Q: The target is an HTH crp-type domain-containing protein from Chromatiaceae.

Target sequence: MRPSSNGQTERLSVLQQRLLAYGVEHEVNTGEQFDVRLAQACIGIVLRGQLRVIWEQDGEVSDIALLRTGDWVNAQGFLLEETSAHTVYRAAAFTRLLLIDIAQLNARLADGVLAELQAPLHQALARYLTRQMTTLSARLHQVRFADTESLILQVLQEATTWPSAMSHPDGTLVMAPCKVIAERIGCARATVSRLLGDLMRAGRLRREGRRLLLLDEPLGAEQG

Starting minibinder: MKLYLIVIKRMISFVKAIKKGFENSKTEETKESIKENLPKAKKILKPVIKEYKELIEKKKKKK

Structure prediction before any mutation:
Amino acid sequence: MRPSSNGQTERLSVLQQRLLAYGVEHEVNTGEQFDVRLAQACIGIVLRGQLRVIWEQDGEVSDIALLRTGDWVNAQGFLLEETSAHTVYRAAAFTRLLLIDIAQLNARLADGVLAELQAPLHQALARYLTRQMTTLSARLHQVRFADTESLILQVLQEATTWPSAMSHPDGTLVMAPCKVIAERIGCARATVSRLLGDLMRAGRLRREGRRLLLLDEPLGAEQG
Amino acid sequence: MKLYLIVIKRMISFVKAIKKGFENSKTEETKESIKENLPKAKKILKPVIKEYKELIEKKKKKK
């Protein structure tokens, strides 16, 4: 009996622990990718470490998610019976995975050896992906908020040079309606309105009638 | 913008997988599981798709 399995199995679900006998352990060193054919042919469990989910197409790389102990690898591929030509996995730290061949797993589910796991496995994977929708939404908001907020701030800075701009003891008043900002950066007015509200709640802008007060204390410059 | 589209495509794939996973569980609880979980996933996805379509429409008008 191997003592190293105690810590890993204590973080794994009962279902995941039962599946350990039906896969093969695979180790990925920090910074390495594991074989794309294995990633597409298998469903996996992260036993230890950190595994980045990367979209790679035409030489461009996008970091989508980070998987840790107890996370599933390729759950959507298993459920959909589909492959993703552009999804790769790269270790952010030394990572140990259990990889289960999808065809073999499906055969064992259908032929009775693991038949009692048909329902709980599919339900667990579907519930897991339901929870991961929140993680993906948070990632999307992070990306959109940073990019679009920077562009909004750039337009506001530009507006300080417009004839309608006015001096203020705390900064500069600018006339920059949501419509004008949205048109300049190519985004929805509703998005601009929400982000301006966020900036005002954070104390970075203040509404003064039809104008916005762009405060003299730029974000991050005086704090760091 | 490319990362935004990539994440949206992944979310769409997850919604499809969630539905198929509950259907493939083949239990009497399948209808209730779909009624409980699928709307949660779609509620997260729907506004994201709407916002993406608005961004695409505006890029077309700039050409």
């Amino acid at each position: 009996m191997r003592p190293s399995s105690n810590g890993q199995t204590e973080r794994l679900s009962v279902l995941q622990q039962r599946l350990l006998a039906y896969g093969v352990e695979h180790e990925v060193n920090t910074g390495e990718q594991f074989d794309v054919r294995l990633a597409q042919a298998c469903i996996g469990i992260v036993l230890r470490g950190q595994l980045r989910v990367i979209w790679e197409q035409d030489g461009e790389v996008s970091d989508i998610a980070l998987l840790r102990t107890g996370d599933w690898v390729n759950a959507q591929g298993f459920l959909l019976e589909e492959t993703s030509a552009h999804t790769v996995y790269r270790a952010a730290a030394f990572t140990r995975l259990l990889l289960i061949d999808i065809a073999q797993l499906n055969a064992r589910l259908a032929d009775g050896v693991l038949a009692e796991l048909q329902a709980p496995l599919h339900q667990a994977l579907a519930r897991y992906l339901t929870r991961q929708m929140t993680t993906l939404s948070a990632r999307l908001h992070q990306v959109r908020f940073a990019d679009t907020e920077s562009l909004i701030l750039q337009v506001l800075q530009e507006a300080t040079t417009w004839p309608s701009a006015m001096s203020h003891p705390d900064g500069t008043l600018v006339m920059a309606p949501c419509k004008v900002i949205a048109e300049r950066i190519g985004c929805a007015r509703a998005t601009v309105s929400r982000l301006l509200g966020d900036l005002m709640r954070a104390g970075r802008l203040r509404r003064e009638g039809r104008r916005l007060l762009l405060l003299d204390e730029p974000l991050g410059a005086e704090q760091g | 913008m490319k990362l935004y589209l990539i994440v949206i495509k992944r979310m769409i794939s997850f919604v499809k997988a969630i539905k198929k996973g509950f259907e493939n569980s083949k239990t009497e609880e399948t209808k209730e599981s779909i009624k409980e979980n699928l709307p949660k996933a779609k509620k997260i996805l729907k506004p994201v798709i709407k916002e993406y379509k608005e961004l695409i429409e505006k890029k077309k008008k700039k050409k």

A: Every structure and outcome here is a computed prediction, with nothing measured.

Q: Does Lys58Glu, in the binder's second helix, compromise binding relative to the starting design?

A: No, it is predicted to match it. Lys58 rests against the target's Gly186 and Cys187 and hydrogen-bonds to the Cys187 backbone. Glutamate cannot donate that bond and finds no lasting partner, while the binder's Leu3 picks up target Ser62. The lysine's contacts appear dispensable. The starting design remains the incumbent, the best so far and the basis for the next step.

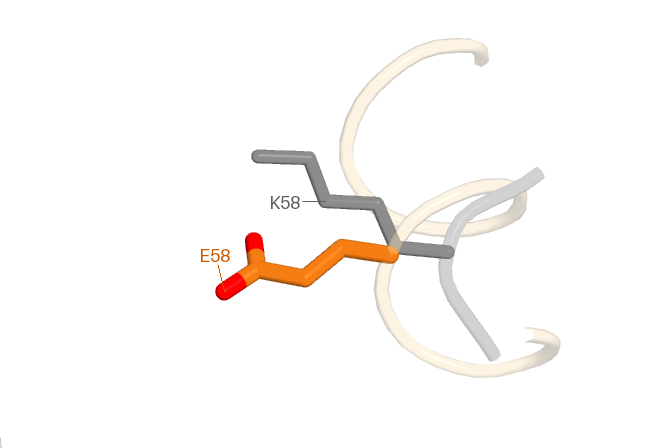
Lys58Glu is shown with the old binder laid onto the new pose, the old side chain gray and the new one orange; target residues, blue in close-ups, are too distant to be drawn. In every panel, a dashed line is a polar contact in that particular model; a bond that most other predictions lack is treated as absent in the text.

Q: Is binding lower or higher after Lys62Arg, near the binder's C-terminus?

A: Neither; the prediction is essentially the same. Lys62 only grazes the target's Arg184, Ile185 and Gly186, and arginine keeps the positive charge without settling against anything. The position seems too peripheral for this swap to matter, and the incumbent stays.

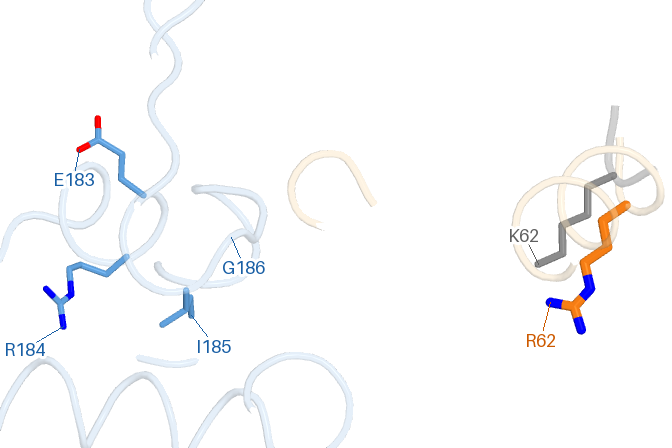
Lys62Arg is shown with target residues Glu183, Arg184, Ile185 and Gly186.

Q: Does Asn37Leu, earlier in the second helix, make the association less stable?

A: No, the modelled association becomes more stable. Asn37 merely brushes the target's Arg127 and Thr130, whereas leucine packs against Ala126 and Arg127. A nonpolar side chain plausibly suits the alanine methyl and the hydrocarbon stretch of the arginine, and leucine also favors a helix more than asparagine does.

Other contacts shift too. Among them, the binder's Ser33 meets target Gln123, while the binder's Phe22 leaves Gln123 and Ala126. Leu37 is carried forward in the new incumbent.

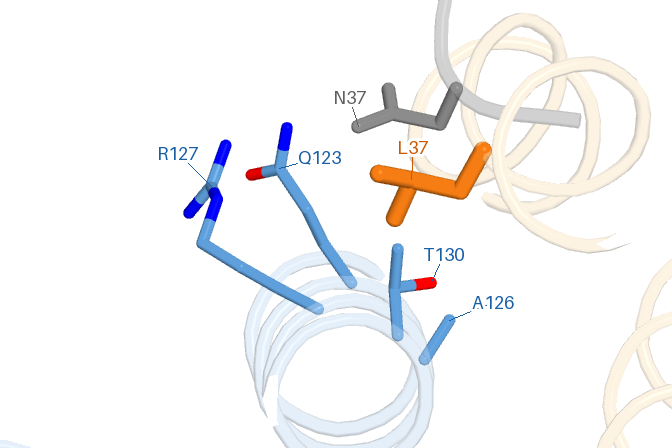
Asn37Leu is shown with target residues Gln123, Ala126, Arg127 and Thr130.

Q: Would Phe14Ile, in the first helix, be a step backward?

A: No, the prediction is more like standing still. The ring spans the target's Gln76, Leu129, Gln132, Met133 and Leu136. The smaller isoleucine gives up Gln132 and Leu136, but the binder's Arg10 and Ser13 gain hydrogen bonds to target Gln76, which may offset the lost packing. The incumbent keeps Phe14.

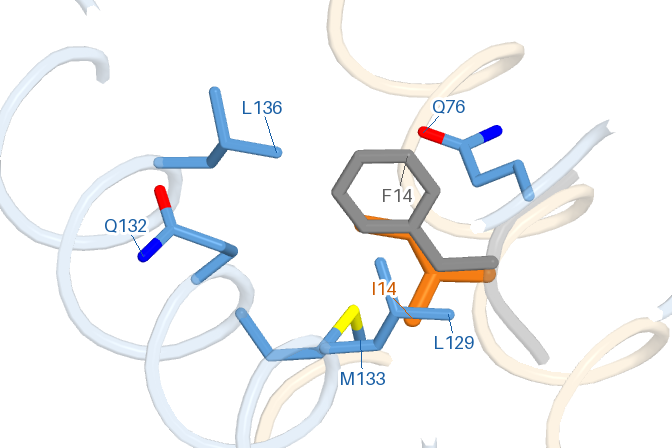
Phe14Ile is shown among target residues Gln76, Leu129, Gln132, Met133 and Leu136.

Q: If we swap in Tyr4Trp, near the N-terminus, does the binder hold on any differently?

A: Not really; its computed hold is as before. In the incumbent, Tyr4 lies against the target's Leu140. The larger tryptophan also reaches Arg144, while the binder's Met11 loses touch with target Ser137. Either aromatic ring seems adequate to cover the leucine, so Tyr4 stays.

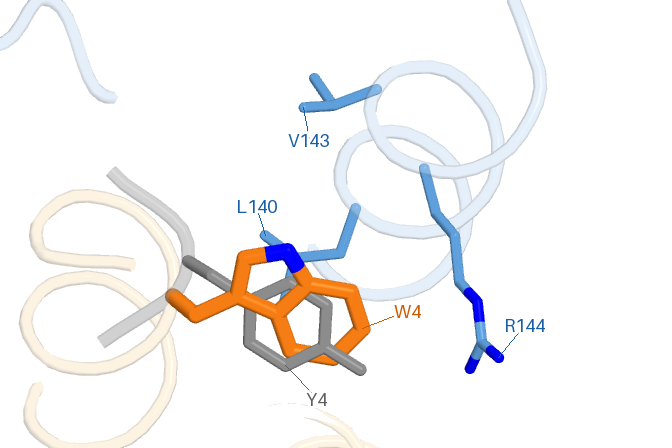
Tyr4Trp is shown beside target residues Leu140, Val143 and Arg144.

Q: How does Arg10Leu, in the first helix, look for binding?

A: Unremarkable, with predicted binding unchanged. Arg10 leans on the target's Ile64 and Leu136, presumably through its hydrocarbon stem. Leucine keeps those partners and adds Trp55, although the binder's Phe14 slips off target Leu136. This nonpolar patch suits leucine, but the arginine stem may already do much the same job. The swap is not kept.

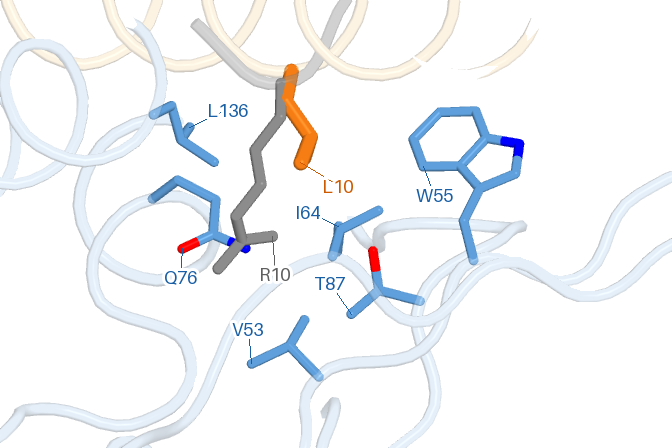
Arg10Leu is shown with nearby target residues, including Trp55, Ile64 and Leu136.

Q: Does Val48Lys, in the second helix, compromise binding relative to the incumbent?

A: No, the two are level in the prediction. Valine touches the target's Ser137, and the longer lysine extends to Leu140 as well. Lysine may be tolerated because its chain can lie along the surface while its charged tip stays in water. Val48 remains.

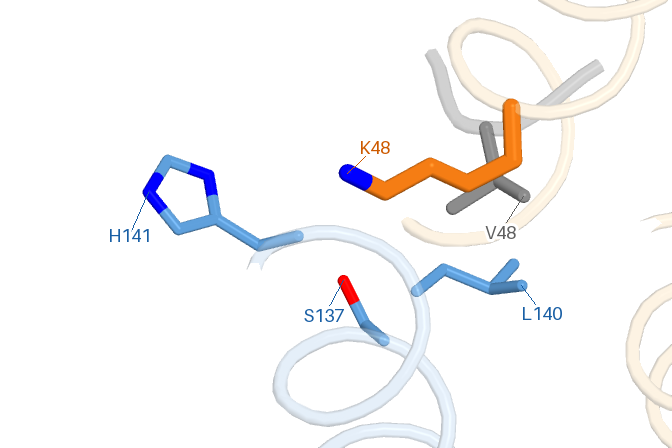
Val48Lys is shown with target residues Ser137, Leu140 and His141.

Q: Is binding lower or higher after Leu55Asp, farther along that helix?

A: Neither; it is expected to be about the same. Leucine hardly reaches the target's Arg144, while aspartate forms a salt bridge with it. The charges are complementary, but pairing them means shedding some bound water, which could cancel the benefit. The incumbent is unchanged.

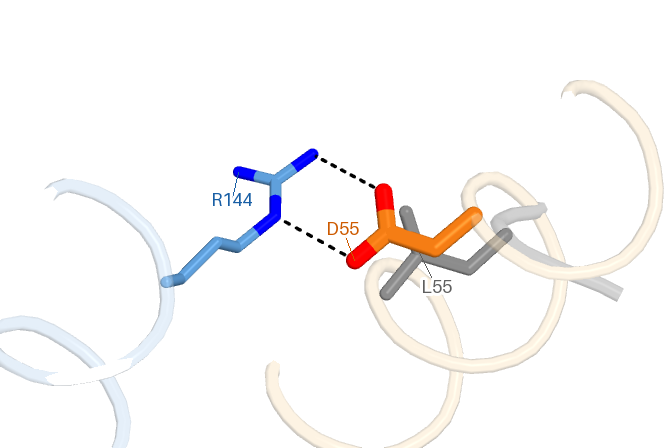
Leu55Asp is shown beside target residue Arg144.

Q: Does Glu51Asp, a helical turn earlier, make the association less stable?

A: No, computed stability is about the same. Glu51 lies against the target's Arg144 and forms a salt bridge with it, and the shorter aspartate manages both. Elsewhere, the binder's Lys2 stops packing against target Glu60. The acid's exact reach seems unimportant, and Glu51 stays.

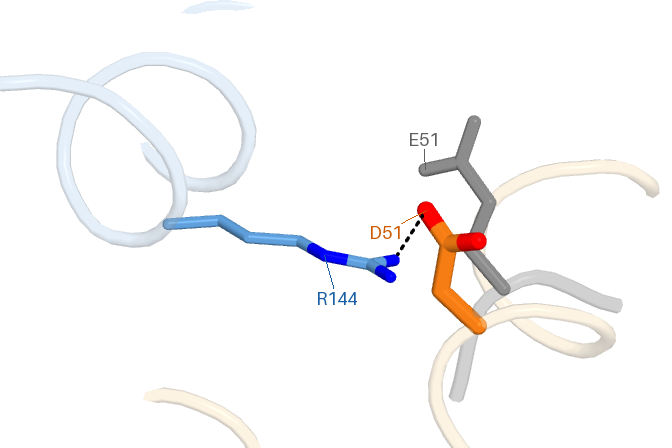
Glu51Asp is shown beside target residue Arg144.

Q: Would Glu51Trp set this binder back?

A: No, it leaves predicted binding where it is. Tryptophan forfeits the salt bridge but rests against the target's Arg144 and His141. Either the ring's packing replaces the charge pairing, or the bridge contributes little to begin with; this step cannot separate the two. The incumbent stands.

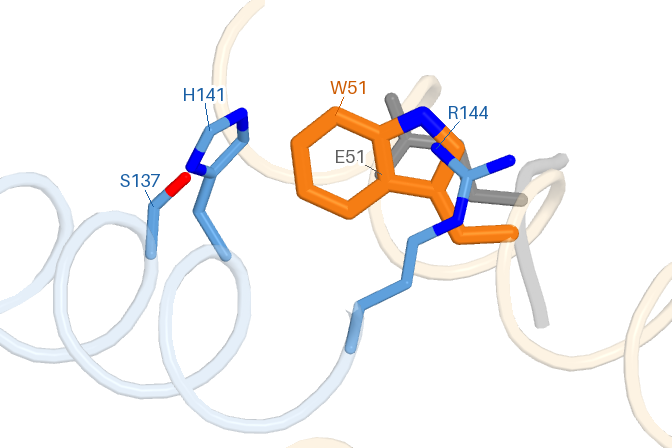
Glu51Trp is shown with target residues Ser137, His141 and Arg144.

Q: If we swap in Gly21Leu, late in the first helix, does the binder hold the target any differently?

A: Yes, it is predicted to hold on better. Glycine has no side chain and only skims the target's Leu79, whereas leucine reaches across to pack against His122. The binder's Thr30 and Ser33 also gain hydrogen bonds to target Gln123 and Arg127, respectively, though its Arg10 leaves target Ile64.

Leucine probably fills space that glycine leaves empty, and replacing a flexible glycine may steady the helix. The new incumbent carries both Leu21 and Leu37.

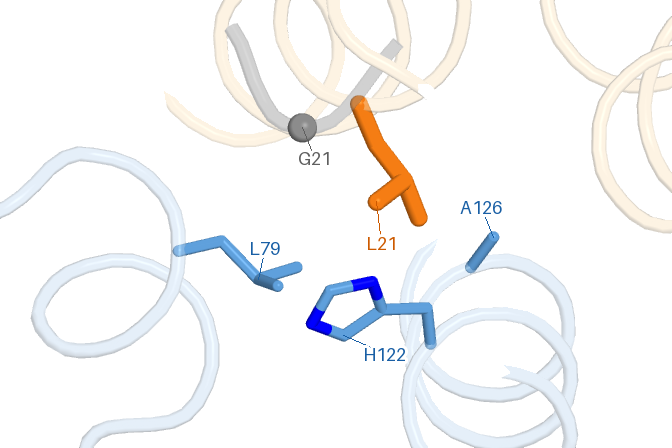
Gly21Leu is shown with target residues Leu79, His122 and Ala126.

Q: How does Asn24Leu, at the end of that helix, look for binding?

A: Neutral, with modelled binding unchanged. Asn24 has no consistent partner in the incumbent, and leucine only brushes the target's His122. The binder's Leu21 gains target Leu125 and Ala126, and its Ser25 hydrogen-bonds to His122, but its Lys20 lets go of target Leu80. Gains and losses may balance, and Asn24 stays.

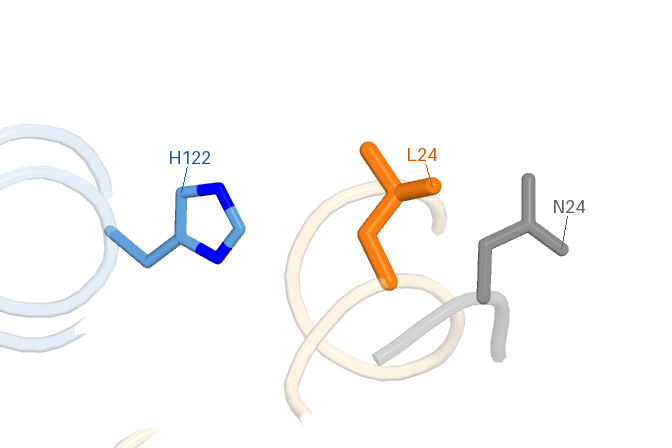
Asn24Leu is shown beside target residue His122.

Q: Does Ala41Met, in the second helix, compromise binding?

A: No, it is expected to match the incumbent. Alanine already touches the target's Met133, and the long, flexible methionine adds Leu129 and Thr130. Among other shifts, the binder's Val15 loses target Met133, so the extra bulk may redistribute packing more than improve it. Ala41 is retained.

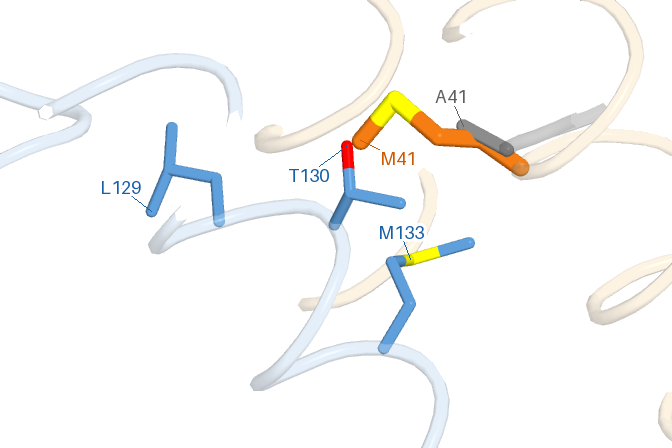
Ala41Met is shown with target residues Leu129, Thr130 and Met133.

Q: Back at binder position 51, is binding lower or higher after Glu51Ala?

A: Neither, according to the prediction. Alanine removes the salt bridge and scarcely reaches the target's Arg144. With aspartate, tryptophan and alanine each matching glutamate, the simplest inference is that this position contributes little. The swap is not carried forward.

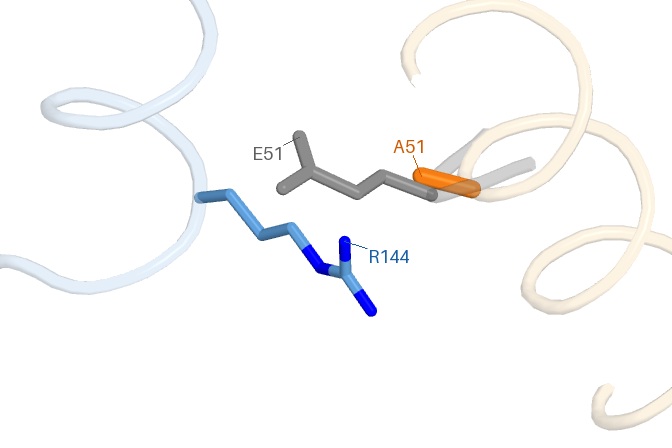
Glu51Ala is shown beside target residue Arg144.

Q: Does Phe14Leu, in the first helix, make the association less stable?

A: Yes, the predicted association becomes less stable. Leucine keeps the target's Gln76, Gln132 and Met133 but loses the ring's nonpolar partners Leu129 and Leu136. Hydrogen bonds from binder Lys20 to the target's Leu80 backbone and from binder Ser33 to target Arg127 also disappear, although the binder's Leu21 gains some packing.

Size alone is an unlikely explanation, since isoleucine is tolerated here. Isoleucine keeps target Leu129 and comes with new hydrogen bonds, which may be the difference, though that swap belongs to an earlier incumbent. Phe14 stays.

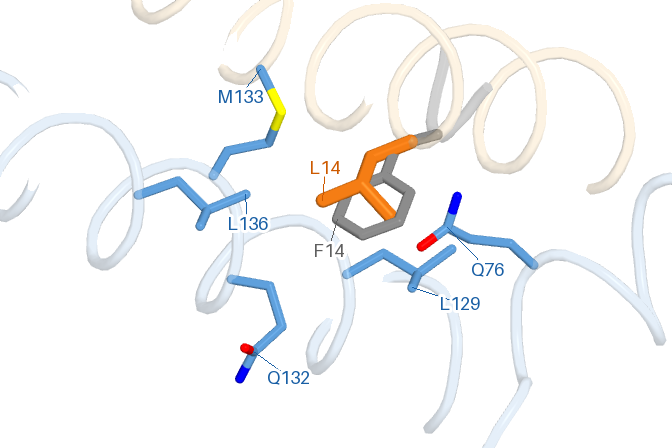
Phe14Leu is shown among target residues Gln76, Leu129, Gln132, Met133 and Leu136.

Q: Which design is best overall?

A: The one combining Asn37Leu and Gly21Leu. It is predicted to bind far better than the start, and its interface is modelled with confidence.

Final sequence: MKLYLIVIKRMISFVKAIKKLFENSKTEETKESIKELLPKAKKILKPVIKEYKELIEKKKKKK

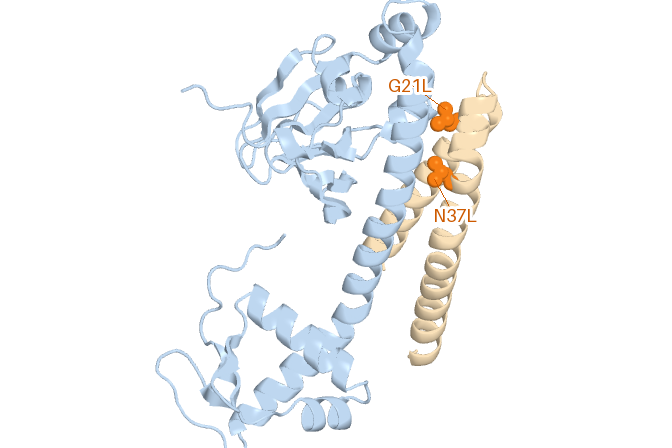
The whole final complex is shown with the target pale blue, the binder pale orange, and the side chains from Gly21Leu and Asn37Leu as orange spheres.

Q: What does this target want from a binder?

A: The predictions favor nonpolar coverage along the target's helical surface from His122 to Val143. The binder's Tyr4, Val7, Met11, Phe14 and Ile18 together cover target Leu129, Met133, Leu136 and Leu140, while binder Ile6 meets target Trp55 and Ile64, and binder Ala17 meets target Leu79 and Leu80. Of these binder positions, only 4 and 14 are varied, so the case for the others rests on contacts alone. Position 4 accepts tyrosine or tryptophan; position 14 accepts phenylalanine or isoleucine, with leucine the swap to avoid.

The predicted gains come from leucines at binder positions 21 and 37, where a tiny or polar residue otherwise makes little use of target His122, Ala126 and Arg127. Extra bulk where packing already exists, as at binder positions 4, 41 and 48, brings no clear benefit. Neither does adding a salt bridge to target Arg144 or changing the binder's C-terminal lysines. The predictions favor preserving the hydrophobic core of the interface and filling out the loose contacts beside it with nonpolar, helix-friendly side chains.